Engineer: The target is 4-carboxymuconolactone decarboxylase from a Kordiimonadaceae bacterium: MSEKFDKGMEIRRKVLGDAHVDKSFANKTEFDADFQDFITETAWGSTWSREGILSHRDRSLLTLCLLAAGGNEAEFELHLRATVNTGATKEEVREMLMHTAVYAGIPVANHYIKIAKEIYDEMESE

The starting nanobody is: QVQLVESGGGLVQAGGSLRLSCAASGSIKRPGVMGWYRQAPGKQRELVAAITREGSTDYADSVKGRFTLSRDNAKNTVYLQMNSLKPEDTAVYYCNVRSIYAYWGQGTQVTVSS

A model of the two together, with the target as the first chain:
């Protein structure tokens, strides 16, 4: 395995949590094995692994904004739950979605505010 | 009510050690990121060290190798072991807990004399 893969896996577990990563890899088959390696090396090993300028908190907010703008609900939920590991707070997520409304459209932001409210209600009750 | 209870500050000679602790109590049942910031007179508050629930740590360059952050998830308590202290470590140290919300301690003074 490459150095980039090993670093990517370390970061992936740090951000998404061991339980999530273990479940993803338990569900992996020959069909998606190369794609999972690609995700680990690129998203995690090549961007999230970069240090010194953007923190994991910053990268969470950027990622959430892009996922909302692109309509990726499942990944938005995953990354919103991950904010407890990266340190992006509910207030910071609200401000990011306010910004999203200006640059991606009010209907998109309204949809993702509703999703975020439901997810935060679940997380606060745990 | 969320409460952060800080302890362990004080006066110490250069080269000495101190251990800070911060216990999260009240409604915070599962704190996410816990850590310490510090602020010296006339300077901006800066990150000292942070630790995730799973134990991953991040340290300011100025303290690497001298300070060690650890946490006890059963007690929701974070500990900062500060070794080889220097006068430039003199500051008010603030506990910070980030989960769904951000929480700050009242601050504890650390003074390192030459």
């Amino acid at each position: 395995m490459s150095e980039k893969f090993d670093k990517g896996m370390e970061i992936r577990r740090k951000v998404l949590g061991d339980a999530h990563v273990d479940k993803s890899f338990a569900n992996k088959t020959e069909f998606d094995a190369d794609f999972q390696d690609f995700i680990t090396e690129t998203a995690w090993g090549s961007t999230w692994s970069r240090e010194g300028i953007l923190s994991h908190r910053d990268r969470s907010l950027l990622t959430l904004c892009l996922l909302a703008a692109g309509g990726n609900e499942a990944e938005f939920e995953l990354h919103l739950r991950a904010t407890v590991n990266t340190g992006a707070t509910k207030e910071e997520v609200r401000e990011m979605l306010m910004h999203t409304a200006v640059y991606a459209g009010i209907p998109v932001a309204n949809h993702y505010i509703k999703i975020a409210k439901e997810i935060y209600d679940e997380m606060e009750s745990e | 009510q969320v409460q952060l209870v800080e302890s362990g500050g004080g006066l110490v000679q250069a080269g000495g050690s101190l251990r800070l602790s911060c216990a999260a109590s009240g409604s915070i049942k599962r704190p996410g990121v816990m850590g310490w910031y510090r602020q010296a007179p006339g300077k901006q508050r800066e990150l000292v060290a942070a630790i995730t629930r799973e134990g991953s740590t991040d340290y300011a360059d100025s303290v690497k190798g001298r300070f060690t952050l650890s946490r006890d998830n059963a007690k929701n308590t974070v500990y900062l072991q500060m070794n080889s202290l220097k006068p430039e470590d003199t500051a008010v140290y603030y506990c910070n807990v980030r989960s769904i919300y951000a929480y700050w301690g009242q601050g504890t003074q650390v003074t390192v004399s030459s």

How does it sit, numbering each chain sequentially?

Analyst: Binder CDR3 makes most of the contact. Its R98 hydrogen-bonds to the target's G87 backbone and forms a salt bridge with E92, though near the like-charged R57. Binder I100 and Y101 lie against target K90 and E124. CDR2 sits by target K14 and D18, and CDR1 reaches E126. All structures and binding outcomes here are computed, not measured, and may be mistaken.

Engineer: The first trial is R30K/A102P. Binder R30 in CDR1 rests on target E126 and hydrogen-bonds to its backbone, while A102 in CDR3 grazes T89. What happens?

Analyst: The pair underperforms badly in silico, and no reliable pose emerges. Proline may distort CDR3, or lysine may miss arginine's bond, but the effects cannot be separated.

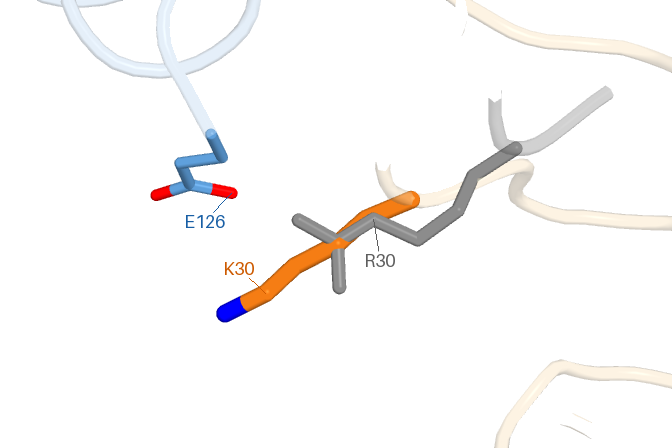
R30K beside target E126, with old side chains gray, new ones orange and target residues blue. Here and below, any dashes link polar atoms that lie close in one sampled model; the text counts only contacts that most of the models share.

Engineer: What about S99H in CDR3? The serine only brushes target V84, A88 and T89.

Analyst: It outperforms the start in silico and becomes the parent. Histidine settles against V84, its ring probably covering hydrophobic surface that serine is too short to reach.

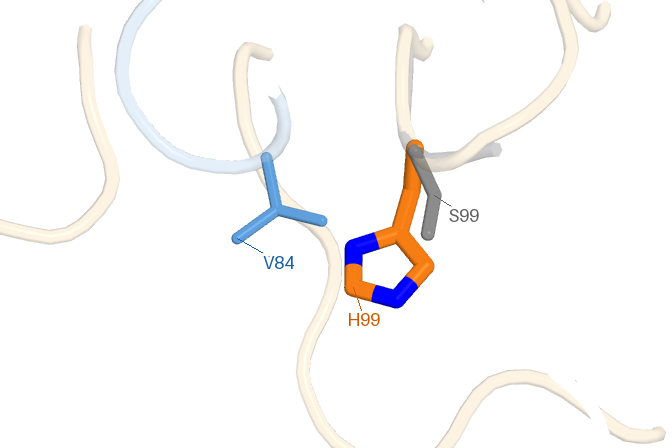
S99H with target V84.

Engineer: Next is T52I/E54Q in CDR2. T52 scarcely meets target N85, and E54 sits near target D18, another acid.

Analyst: This outperforms the parent in silico and replaces it. I52 lies against K14 and N85, while Q54 contacts G17 and D18 and hydrogen-bonds to the R13 and D18 backbones. Binder D58 gains a salt bridge to K14, although binder V33 leaves G87 and Y101 loses a bond to K90. Added packing and relieved repulsion could both contribute.

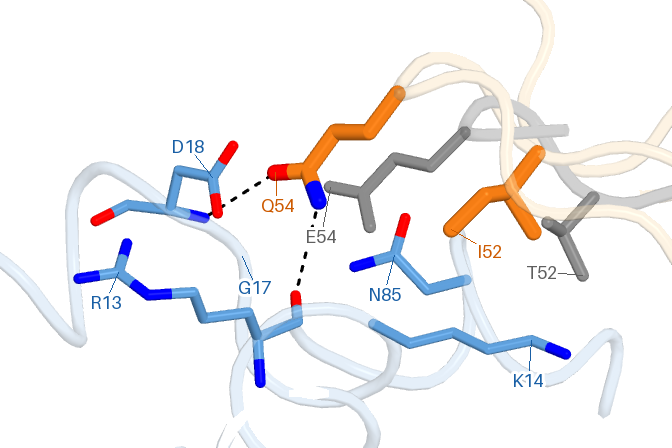
T52I/E54Q with target R13, K14, G17, D18 and N85.

Engineer: And I52T/Q54N? That changes the isoleucine on target K14 and N85 and the glutamine bonded to R13 and D18.

Analyst: The result is about level in silico, so the parent stays. T52 hardly reaches N85, N54 leans on K14, and the D58 salt bridge goes. Binder V33 gains contact with T86 and G87, and Y101 bonds to K90 again. Since threonine is back at no clear cost, removing the charge at 54 may explain the previous gain.

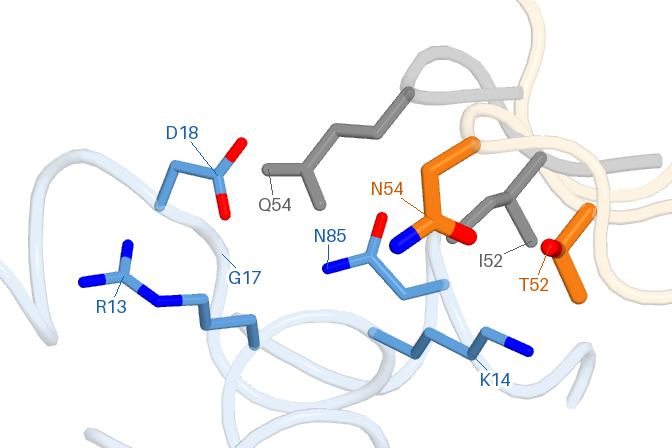
I52T/Q54N with target R13, K14, G17, D18 and N85.

Engineer: How does A102S fare, where the alanine just skims target T89?

Analyst: It ties in silico and is not kept. Serine skims T89 too, so this peripheral position seems to offer a hydroxyl little to do.

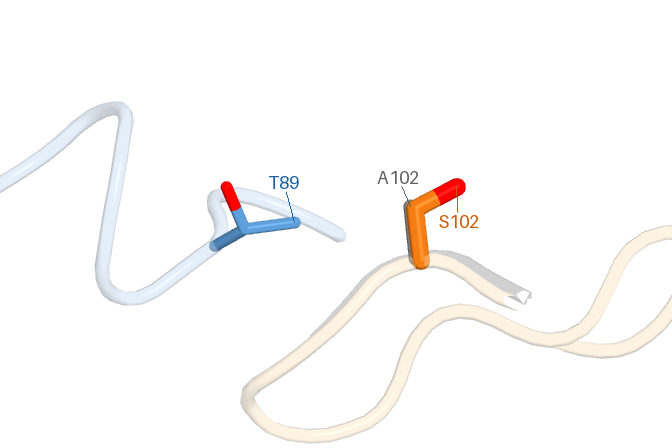
A102S with target T89.

Engineer: Take Y101Q. This CDR3 tyrosine lies against target K90 and E124 and hydrogen-bonds to E124.

Analyst: Glutamine underperforms in silico. It gives up those contacts and only grazes T89. Tyrosine probably suits the site because its ring can rest on the carbon stems of charged side chains while its hydroxyl bonds to the acid.

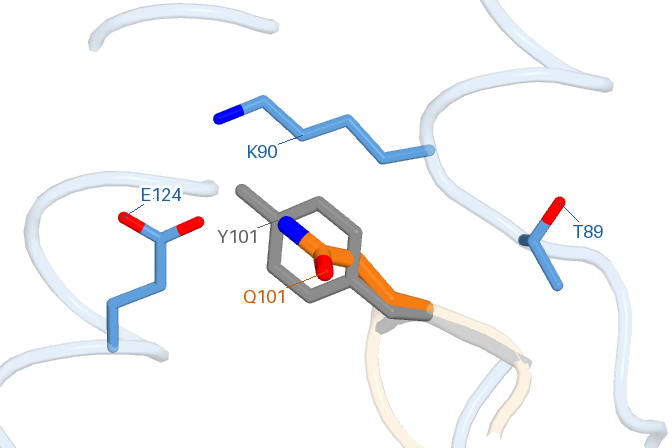
Y101Q with target T89, K90 and E124.

Engineer: Now V33F/S56T. In CDR1, V33 contacts target N85 and shares a backbone hydrogen bond with V84. In CDR2, S56 rests on K14.

Analyst: In silico, this underperforms by a wide margin. F33 makes only glancing contact with G87, as does T56 with target E51, and binder Q54 loses its backbone bonds to R13 and D18. Extra bulk at either position might push the loops out of place.

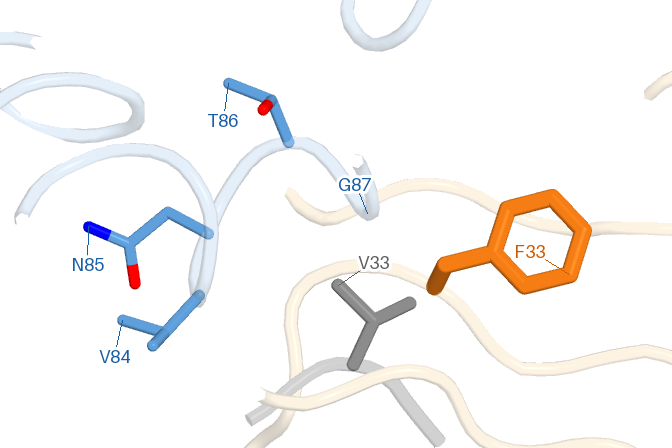
V33F with target V84, N85, T86 and G87.

Engineer: What of R30K/I52N? In this parent, R30 has no lasting target contact, and I52 lies on K14 and N85.

Analyst: The pair outperforms in silico and becomes the parent. K30 also stays unengaged, but N52 hydrogen-bonds to the backbones of K14 and N85. Binder V33 gains G87 while losing its V84 bond, and Q54 trades R13 and G17 for K14. The amide bridging two target helices is the likelier cause, though it is not isolated.

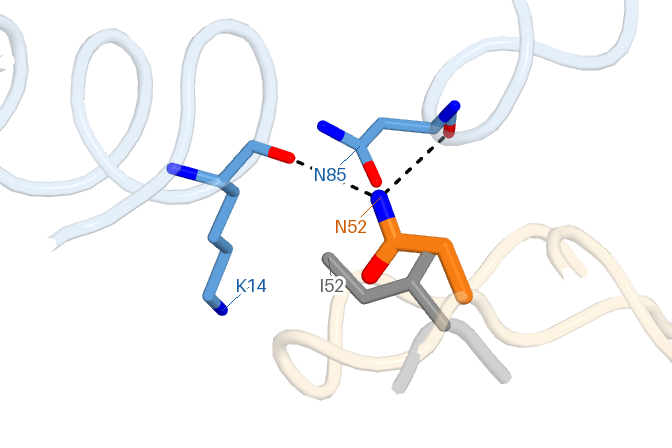
I52N with target K14 and N85.

Engineer: Consider G32I/N52H. G32 in CDR1 barely meets target V84, and N52 makes that bridge.

Analyst: It underperforms severely in silico, with no dependable pose. Isoleucine may crowd the loop, or histidine may fit the bridge poorly.

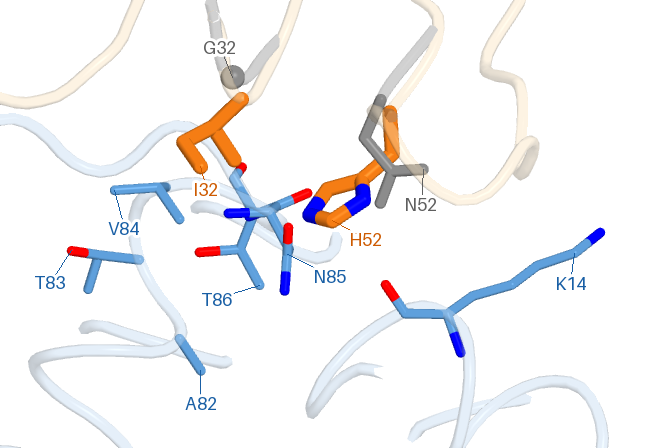
G32I/N52H overlaid on the parent's pose, with target K14 and A82 through T86.

Engineer: What does V33T do? The valine now sits against target N85, T86 and G87.

Analyst: Despite its similar shape, threonine heavily underperforms in silico. It hydrogen-bonds to the V84 backbone through both main chain and side chain, but the packing disappears. This suggests that nonpolar contact is worth more here than added hydrogen bonds.

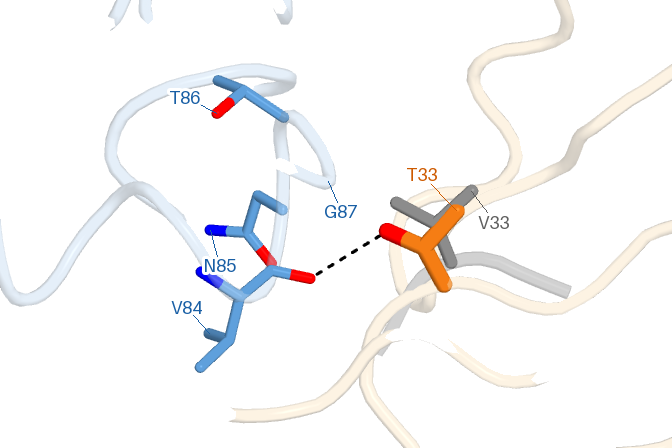
V33T with target V84, N85, T86 and G87.

Engineer: Then G32L/Y101T, changing the glycine near target V84 and the tyrosine on K90 and E124?

Analyst: The variant greatly underperforms in silico and has no trustworthy pose. Losing tyrosine has already proved costly in the predictions, so leucine's share is unknown.

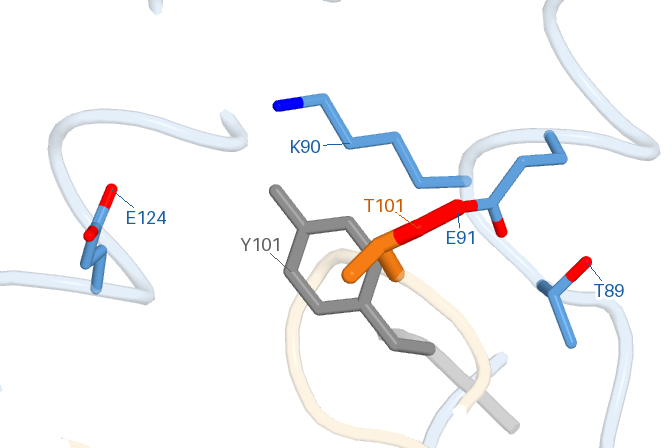
Y101T with target T89, K90, E91 and E124.

Engineer: How about N52S/I100H? N52 bridges target K14 and N85. In CDR3, I100 shares a backbone hydrogen bond with K90 and nestles among K90, Y120, M123 and E124.

Analyst: These replacements underperform sharply in silico, leaving the pose unresolved. Serine may be too short for the bridge, and histidine too polar for the patch around Y120 and M123.

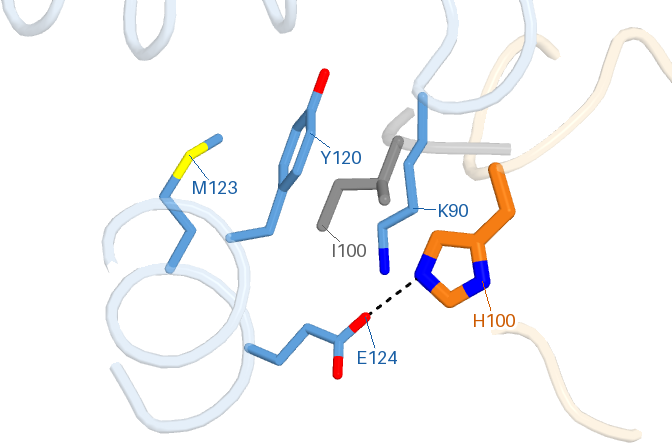
I100H with target K90, Y120, M123 and E124.

Engineer: Next, S56R/H99S. S56 rests on target K14, and H99 on V84.

Analyst: Together they far underperform the parent in silico. R56 forms a salt bridge with D18 but presses against the positive R13 and K14, while S99 only brushes V84, A88 and T89. Binder N52 loses its N85 bond, and Q54 leaves K14. Either replacement could be responsible.

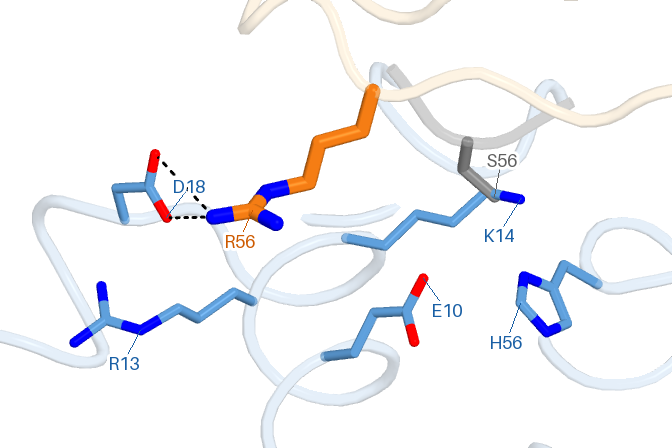
S56R with target E10, R13, K14, D18 and H56.

Engineer: And S56R alone, replacing just the serine on target K14?

Analyst: That is enough to underperform badly in silico. Arginine makes the same contacts, and binder T57 gains a backbone bond to K14, but N52 and Q54 suffer the same losses and V33 leaves G87. The salt bridge apparently cannot repay placing a bulky positive group beside R13 and K14.

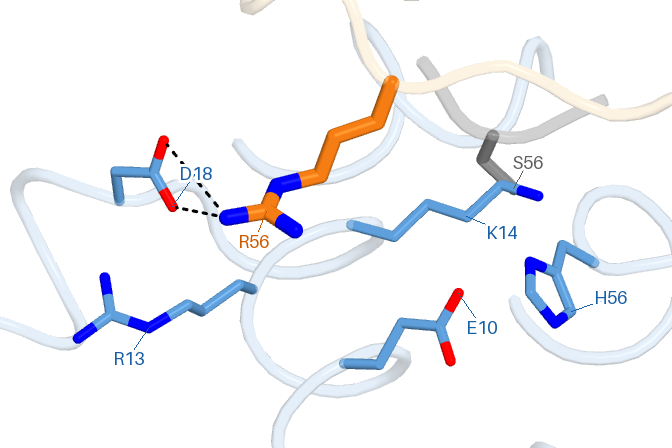
S56R with target E10, R13, K14, D18 and H56.

Engineer: What about H99N, at the histidine lying on target V84?

Analyst: Asparagine underperforms by a large amount in silico. It hardly touches V84, and binder V33 loses contact with N85. Like serine, it probably lacks the ring surface needed here.

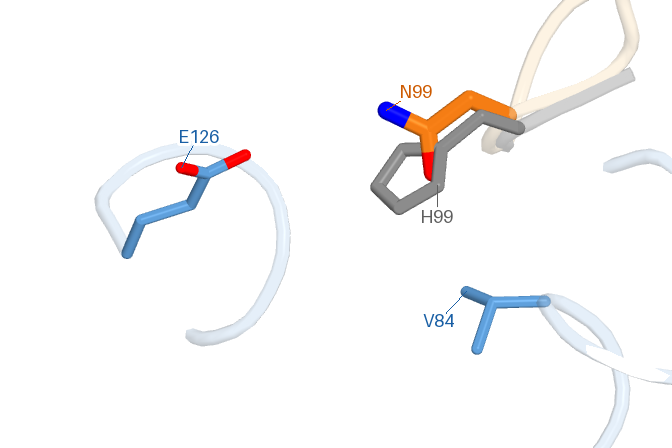
H99N with target V84 and E126.

Engineer: Take Q54Y/I100Y. Q54 leans on target K14, and I100 sits among K90, Y120, M123 and E124.

Analyst: The pair underperforms steeply in silico. Y54 reaches K14, G17 and N85, Y100 keeps isoleucine's partners and adds V84, and binder K64 gains a salt bridge to E51. However, H99 loses V84 and Y101 loses E124, so the larger rings may be displacing useful neighbors.

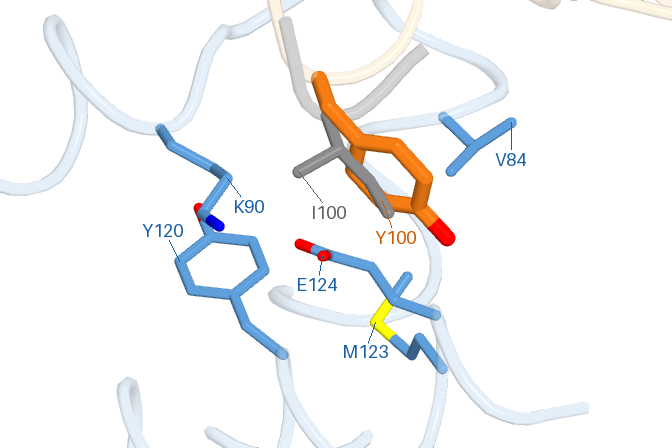
I100Y with target V84, K90, Y120, M123 and E124.

Engineer: How does V33E/N52Q do? V33 covers target N85 through G87, and N52 bonds to K14 and N85.

Analyst: In silico it underperforms drastically, and no credible pose forms. Burying a charge at 33 could be costly, as could lengthening the amide at 52.

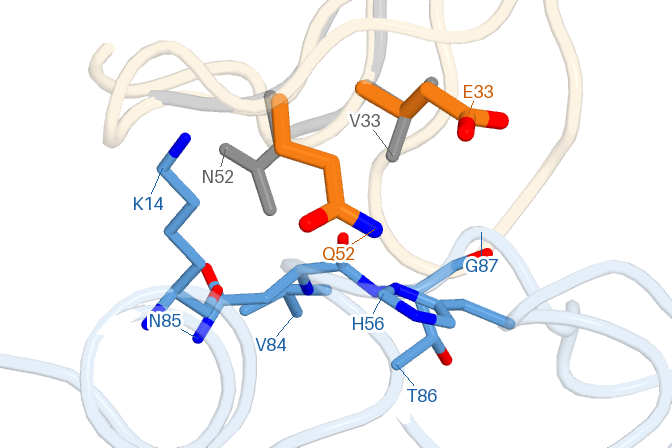
V33E/N52Q overlaid on the parent's pose, with target K14, H56 and V84 through G87.

Engineer: And G55L in CDR2, where the glycine just grazes target K14?

Analyst: It roughly matches the parent in silico and is not kept. Binder V33 regains its backbone bond with V84, but leucine finds no stable contact, probably because it points away from the target.

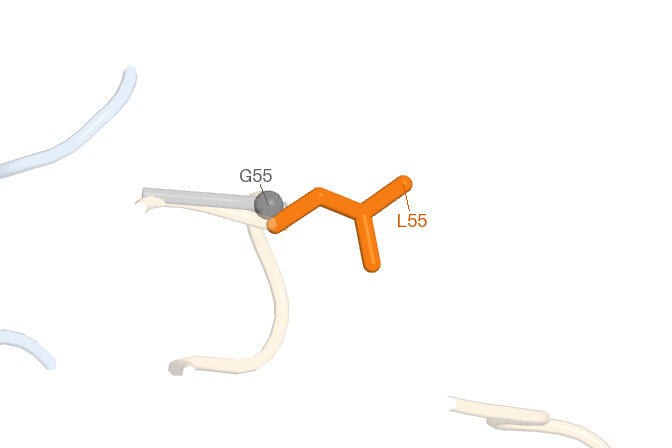
G55L, with no target residue near enough to draw.

Engineer: Which design is best overall?

Analyst: The one carrying R30K/T52N/E54Q/S99H, which far outperforms the start in silico and has a confidently predicted interface: QVQLVESGGGLVQAGGSLRLSCAASGSIKKPGVMGWYRQAPGKQRELVAAINRQGSTDYADSVKGRFTLSRDNAKNTVYLQMNSLKPEDTAVYYCNVRHIYAYWGQGTQVTVSS

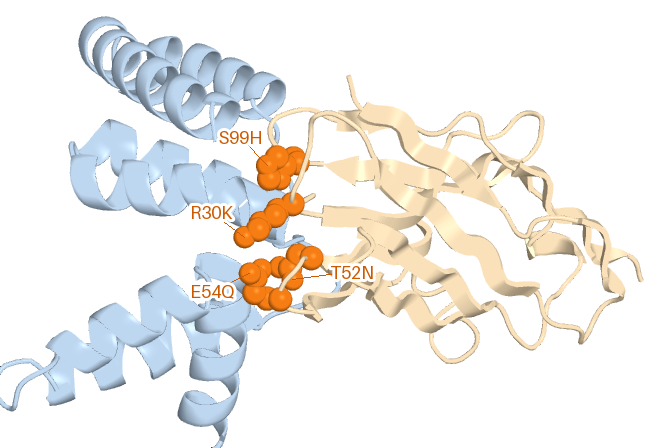
The final complex, with the target pale blue, the binder pale orange and side chains that differ from the start as orange spheres.

Engineer: So what does this target want from a binder?

Analyst: The predictions favor a CDR3 with histidine at 99 against target V84, isoleucine at 100 by Y120 and M123, and tyrosine at 101 across K90 and E124. Binder R98 pairs with E92, though it is never varied. They also favor nonpolar valine at 33 over target N85 through G87, asparagine at 52 bridging the K14 and N85 backbones, a neutral amide at 54 and a small serine at 56. Binder positions 30 and 55 appear to contribute little, and 102 accepts alanine or serine.

The clearest things to avoid are threonine at 33, arginine at 56, small polar residues at 99 and glutamine at 101. Bulk at 32, 33 or 100, an acid at 54 and proline at 102 are suspect, but only from paired replacements. New contacts seem to help only when the neighboring ones largely survive.